The target is an archaeal DUF59 domain-containing protein, or possibly one domain of it.

Target sequence: MPMMTDLAEEVRKALAKLRNPVSNAPEIFLECDVVIEKMGENILHIILYARDPYSPKLLIYAEAAKRIASKTPGVAKVYVEVRNHFMAEQINLMLNG

Starting design, an 83-residue minibinder: NREEEIKKAMSKLFEALYDLLKESDFENIKILEFEFNPKDASLVGVEVEVPKGASKKLKEKAEKLKKVHEEVKKELKEIFKKQ

Predicted complex (target, then binder):
């Protein structure tokens, strides 16, 4: 069945649906380089590399990525990590704590 | 250390923002502007719109975010003024 062929690709498609309400652009991919790794059969690790190391919106995108990926059929657990950001340590604690 | 002071101020804003995000389904709020300029530590305003039927708790978190944003904006200005 299609959802079991590539969970990372299904999550990537779902993340692309989050659009800036003004520009209608896929905000997460414009603001981050996104890496999605499988850590287990139904477990994903999403790494967001910030293009702007000072953007306060990174927290918004990281939480959005966590929720969108968690709602994707076939995904049981999601870990979201932010890199290349001046507040990365705090953002990651908030997301995973 | 100015970097540590900036991080401490911004952590207050991030905590208030995360409290709001935890209370919301993303389709229920709009955050249109939210920018930080590291060269002068200026914090551009946040526009947060909550839906008309939003819970009391969501409205309270949105109002707290607005207050914290203004407090942090002032704090950042003072940090850079000392340099």
């Amino acid at each position: 069945m299609p959802m079991m062929t590539d969970l990372a690709e299904e999550v990537r498609k779902a993340l692309a649906k989050l659009r800036n309400p003004v520009s209608n652009a896929p905000e997460i991919f414009l603001e981050c380089d996104v890496v999605i790794e499988k850590m287990g059969e139904n477990i994903l690790h999403i790494i967001l590399y910030a293009r702007d190391p000072y953007s306060p919106k990174l927290l918004i995108y990281a939480e959005a990525a966590k929720r969108i990926a968690s709602k994707t059929p076939g995904v049981a657990k999601v870990y979201v990590e932010v890199r290349n950001h001046f507040m990365a340590e705090q953002i990651n604690l908030m997301l995973n704590g | 250390n100015r970097e540590e002071e900036i991080k401490k101020a911004m952590s207050k804003l991030f905590e208030a923002l995360y409290d709001l995000l935890k209370e919301s389904d993303f389709e229920n709020i709009k955050i249109l502007e939210f920018e930080f300029n590291p060269k002068d530590a200026s914090l551009v305003g946040v526009e947060v719109e909550v839906p008309k039927g939003a819970s009391k708790k969501l409205k309270e978190k949105a109002e707290k975010l607005k207050k914290v944003h203004e407090e942090v904006k002032k704090e950042l200005k003072e940090i850079f003024k000392k340099q």

The site combines helices and loops. Its largely nonpolar surface includes the target's Pro56, Leu59, Ile60, Phe86, Met87 and Met94, alongside the charged Lys57, Glu63 and Arg67. The starting binder covers it with its first helix and nearby loops and strands. All structures and effects described here are model predictions, untested by experiment.

## Trial 1: G45E

What does the loop mutation G45E do?

Result: Predicted binding is essentially unchanged. Neither glycine nor glutamate makes lasting contact with the target, and the starting design remains the incumbent.

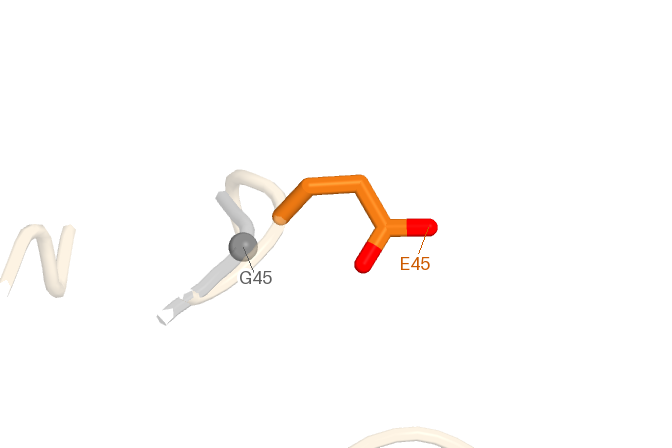
G45E, with no target residue near enough to draw; close-ups show old side chains gray, new ones orange and target residues blue. The close-ups each come from a single predicted structure, whose polar contacts are dashed; the text goes by what most predictions agree on, which may be fewer bonds.

## Trial 2: L21E/P38L

How does L21E/P38L, in the first helix and a loop, fare?

Result: The pair is predicted to weaken binding greatly. The binder's Leu21 normally rests against the target's Ile60 and Glu63, and its Pro38 against Tyr54. The mutant cannot be placed reliably on the target. Repulsion from target Glu63 is plausible, but either mutation could be responsible.

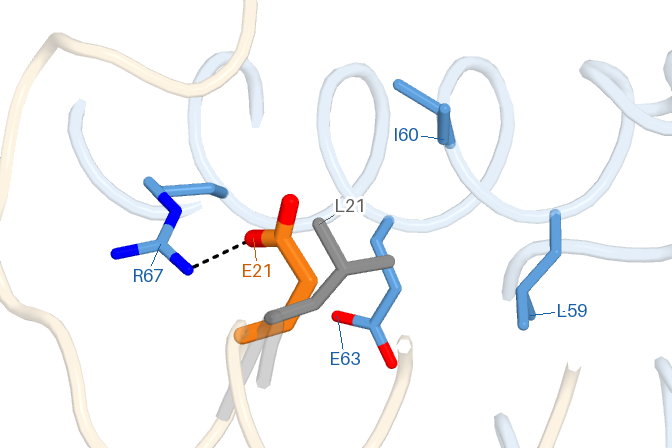
L21E with target Leu59, Ile60, Glu63 and Arg67.

## Trial 3: L21K

What about a positive charge there, with L21K?

Result: This is predicted to weaken binding. Lysine still touches the target's Ile60 and Glu63, but lacks leucine's backbone hydrogen bond to target Arg67 and brings a like charge near it. With both charges close by, a neutral side chain probably fits best.

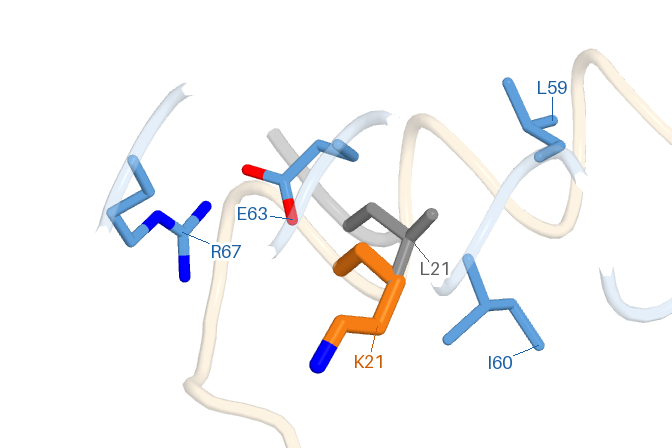
L21K with target Leu59, Ile60, Glu63 and Arg67.

## Trial 4: L32R

Does L32R, in the first strand, make a difference?

Result: Predicted binding hardly moves, so the incumbent stays. Leucine only grazes the target's Lys57, and arginine finds no steady partner.

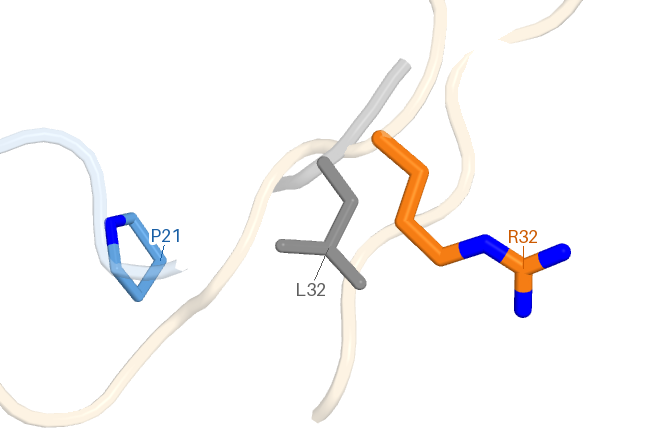
L32R with target Pro21.

## Trial 5: S11A/F26I

What follows from S11A/F26I, in the first helix and the loop after it?

Result: No clear change in binding is predicted. Alanine, like serine, merely brushes the target's Met87 and Gln90. Isoleucine keeps phenylalanine's contact with target Ala64 but trades Ile60 for Glu63 and Arg67, apparently an even exchange.

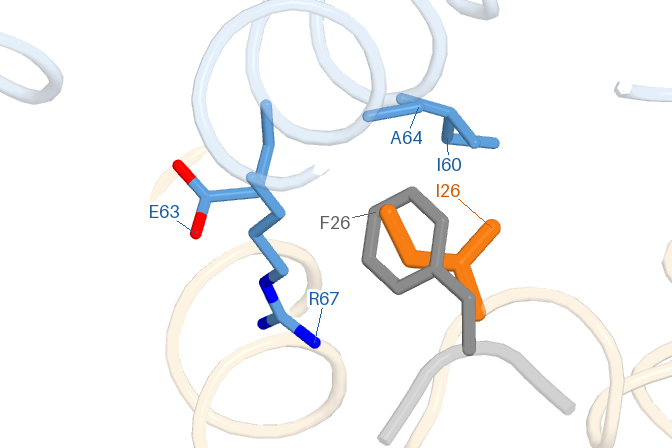
F26I with target Ile60, Glu63, Ala64 and Arg67.

## Trial 6: K7N/L17H

How does the first helix take K7N/L17H?

Result: Together they are predicted to weaken binding. Asparagine keeps lysine's contact with target Met87, and histidine keeps leucine's with Leu59 and Ile60, though the binder's Phe34 and Phe36 lose some packing. A polar ring may suit this greasy patch poorly, but neither mutation is isolated.

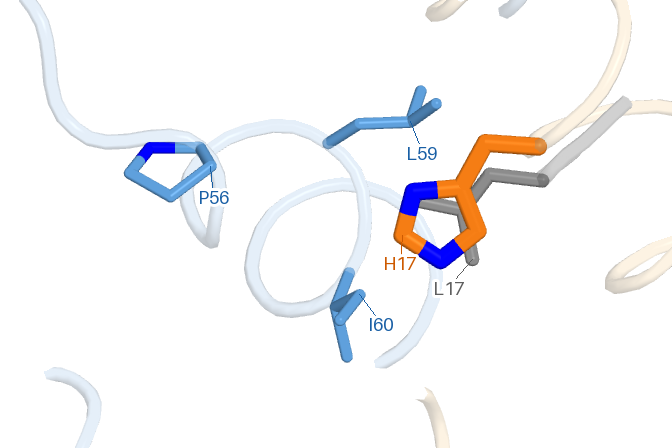
L17H with target Pro56, Leu59 and Ile60.

## Trial 7: D25P

What happens with D25P, in the loop after the first helix?

Result: D25P is predicted to strengthen binding, giving a new incumbent. Aspartate only skims the target's Arg67, whereas proline packs against it. The binder's Glu27 gains a salt bridge to that arginine and touches target Leu18, while the backbone hydrogen bonds from binder Leu21 and Ser24 to the arginine disappear. Proline restricts the backbone, which may hold the loop in this arrangement.

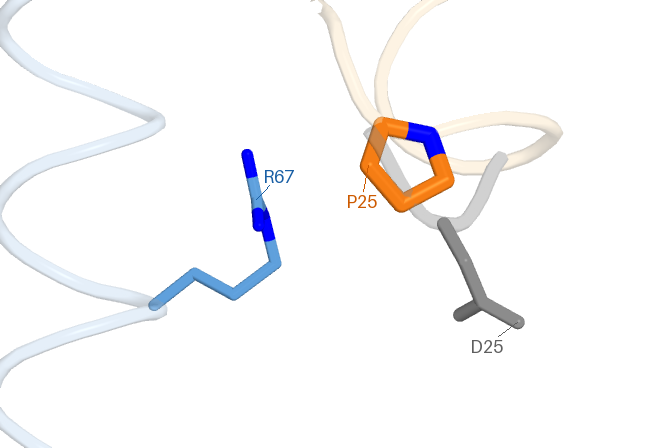
D25P with target Arg67.

## Trial 8: E15D/Y18E

Where does E15D/Y18E, in the first helix, lead?

Result: It is predicted to weaken binding sharply. The binder's Tyr18 spans the target's Leu59, Glu63, Met94 and Leu95; glutamate retains only Met94. Position 15 stays marginal, and binder Glu27 loses its salt bridge. Lost packing and an acid near target Glu63 are likely causes, though aspartate, a poor helix former, may contribute.

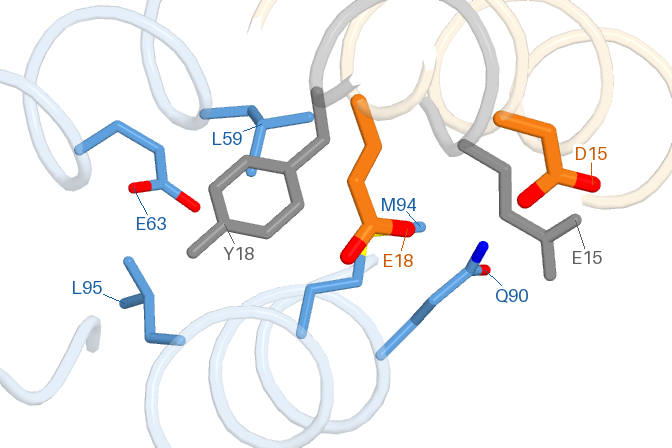
Y18E and E15D with target Leu59, Glu63, Gln90, Met94 and Leu95.

## Trial 9: Y18M

And Y18M at the same helical position?

Result: Predicted binding stays about level, and the incumbent keeps tyrosine. Methionine loses the target's Leu95 but still covers Leu59, Glu63 and Met94, suggesting that nonpolar bulk can stand in for the ring.

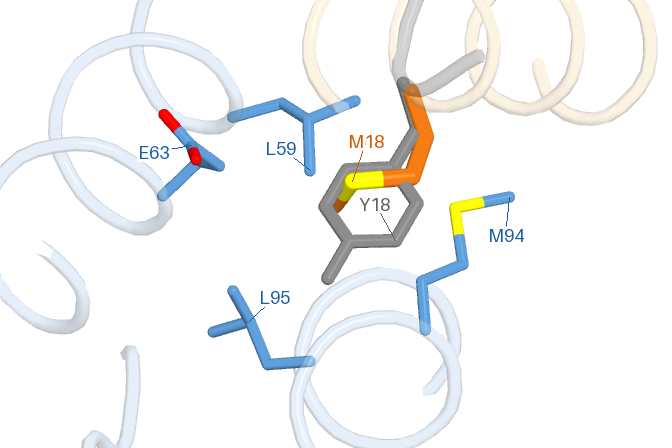
Y18M with target Leu59, Glu63, Met94 and Leu95.

## Trial 10: F14W

What does a larger ring in the first helix, F14W, do?

Result: This mutation is predicted to weaken binding severely. Tryptophan touches the same target residues as phenylalanine: Pro56, Leu59, His85, Met87, Ile91 and Met94. The contacts alone explain little, although the binder's Met10 loses target Phe86. Perhaps the larger ring crowds a pocket that is already full.

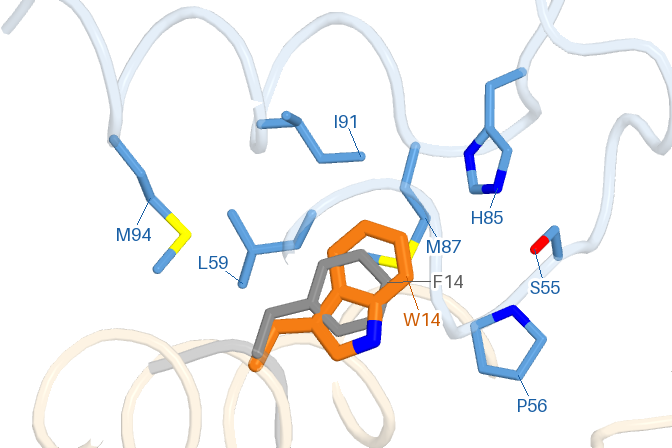
F14W with target Ser55, Pro56, Leu59, His85, Met87, Ile91 and Met94.

## Trial 11: L17Q

How does an amide in the first helix, L17Q, compare?

Result: Glutamine is predicted to weaken binding. It hydrogen-bonds to the backbone of target Pro56 and keeps Ile60, but gives up leucine's contact with Leu59. The new bond probably cannot repay the cost of burying a polar group, a reading that also fits histidine here.

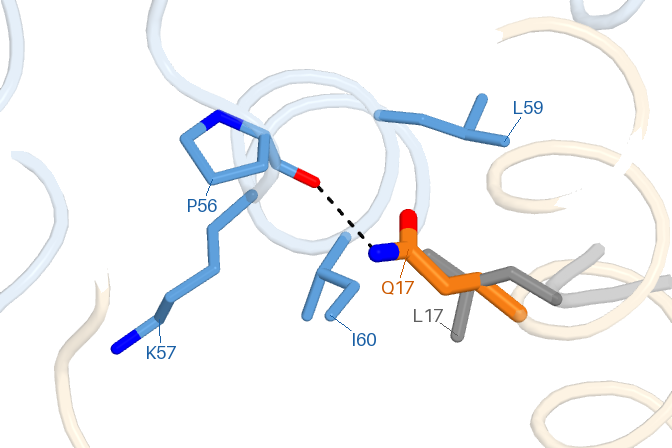
L17Q with target Pro56, Lys57, Leu59 and Ile60.

## Trial 12: F34I

What comes of the loop mutation F34I?

Result: The prediction for binding is much the same, and the incumbent stands. Isoleucine keeps phenylalanine's contact with target Pro56 and drops Lys57, which seems dispensable.

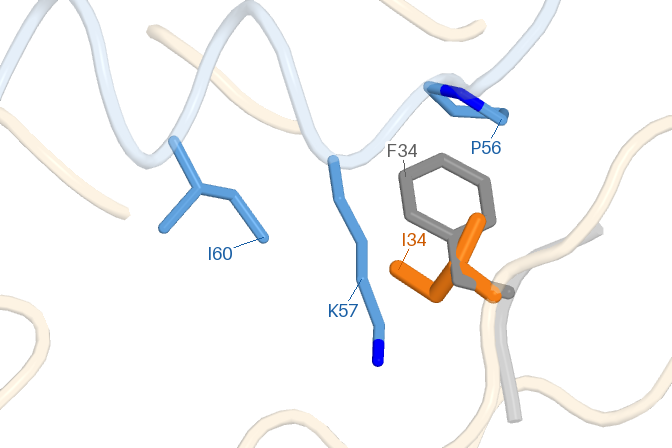
F34I with target Pro56, Lys57 and Ile60.

## Trial 13: L17H/E27R

What if helix and loop change together, in L17H/E27R?

Result: The combination is predicted to weaken binding markedly. Histidine scarcely reaches target Leu59 and loses Ile60. Reversing the charge of the binder's Glu27 removes its salt bridge to target Arg67 and its contact with Leu18. Both losses plausibly matter, in unknown shares.

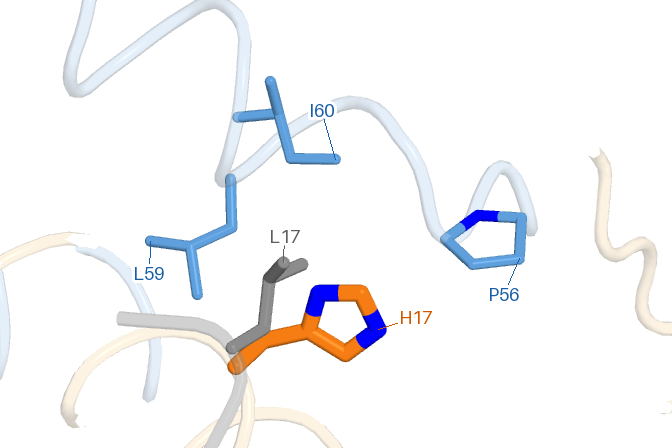
L17H with target Pro56, Leu59 and Ile60.

## Trial 14: L32R

What does L32R do in an incumbent carrying D25P?

Result: Here it is predicted to strengthen binding, and it is carried forward. Leucine has no steady contact, whereas arginine lies against the target's Val22. The binder's Lys30 also reaches Val22, and its Phe26 meets target Asn20. Since the same mutation was neutral earlier, the proline may position this region to reach the target loop.

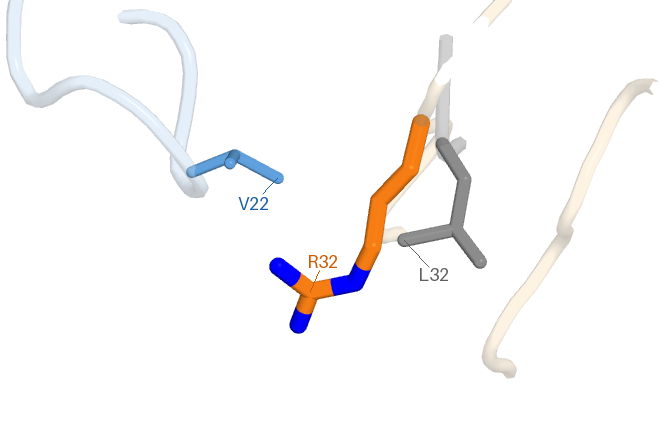
L32R with target Val22.

## Trial 15: Y18M/D40K

How does Y18M/D40K, in the first helix and a loop, turn out?

Result: These mutations are predicted to weaken binding. Methionine keeps the target's Leu59 and Glu63 but now loses both Met94 and Leu95; position 40 stays out of contact. Thinner packing may be responsible, but Y18M alone was neutral in an earlier incumbent, so the cause is uncertain.

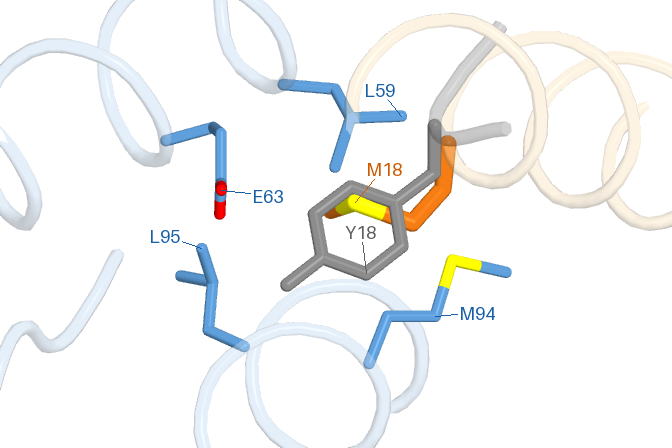
Y18M with target Leu59, Glu63, Met94 and Leu95.

## Trial 16: V46L/K66I

What is the effect of V46L/K66I, in a loop and the second helix?

Result: The pair is predicted to strengthen binding and joins the incumbent. Neither position steadily touches the target before or after, so contacts offer no explanation. The nonpolar replacements might stabilize the binder's own fold.

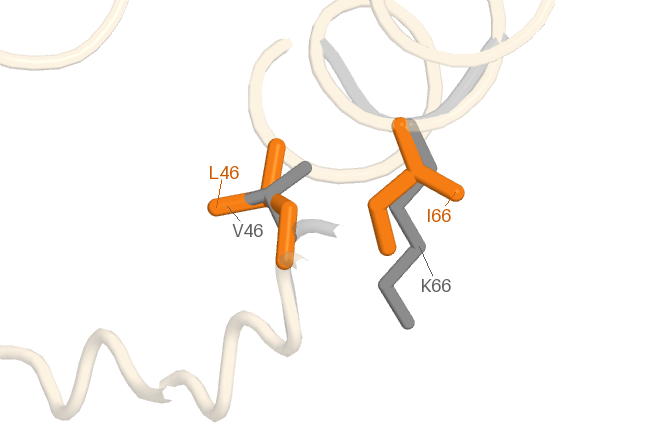
V46L and K66I, with no target residue near enough to draw.

## Trial 17: N37S/E63K

What about N37S/E63K, in the binder's second strand and second helix?

Result: Predicted binding shows no real shift, and the incumbent is retained. Neither the old nor the new side chains engage the target.

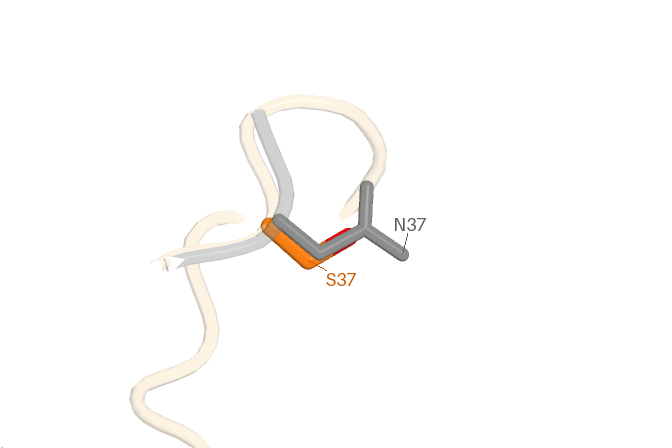
N37S, with no target residue near enough to draw.

## The final design

The best design carries D25P/L32R/V46L/K66I. It is predicted to bind far more strongly than the start, with a confidently modelled interface.

Final sequence: NREEEIKKAMSKLFEALYDLLKESPFENIKIREFEFNPKDASLVGLEVEVPKGASKKLKEKAEKLIKVHEEVKKELKEIFKKQ

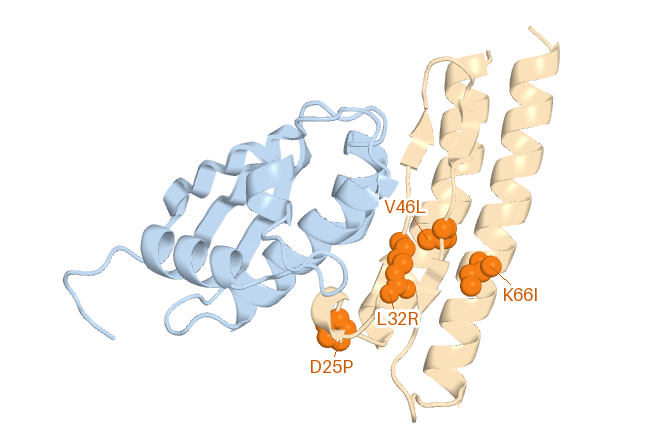
The final complex, with the target pale blue, the binder pale orange and side chains that differ from the start as orange spheres.

## What this target wants

The predictions favor a largely nonpolar face on the binder's first helix: Phe14 in the pocket around target Met87 and Ile91, Leu17 over Leu59 and Ile60, and Leu21 against Ile60 and Glu63. Binder position 18 suits a large uncharged side chain, with tyrosine the safer choice.

Around this core, they favor binder Pro25 and an acidic Glu27 at the target's Arg67 and, with that proline present, Arg32 against target Val22. The binder's Phe34 and Phe36 cover target Pro56, and isoleucine is tolerated at 34.

They disfavor tryptophan at binder position 14, polar residues at 17 and charge at 21. An acid at 18 and a base at 27 also look risky, though both appear only alongside another mutation.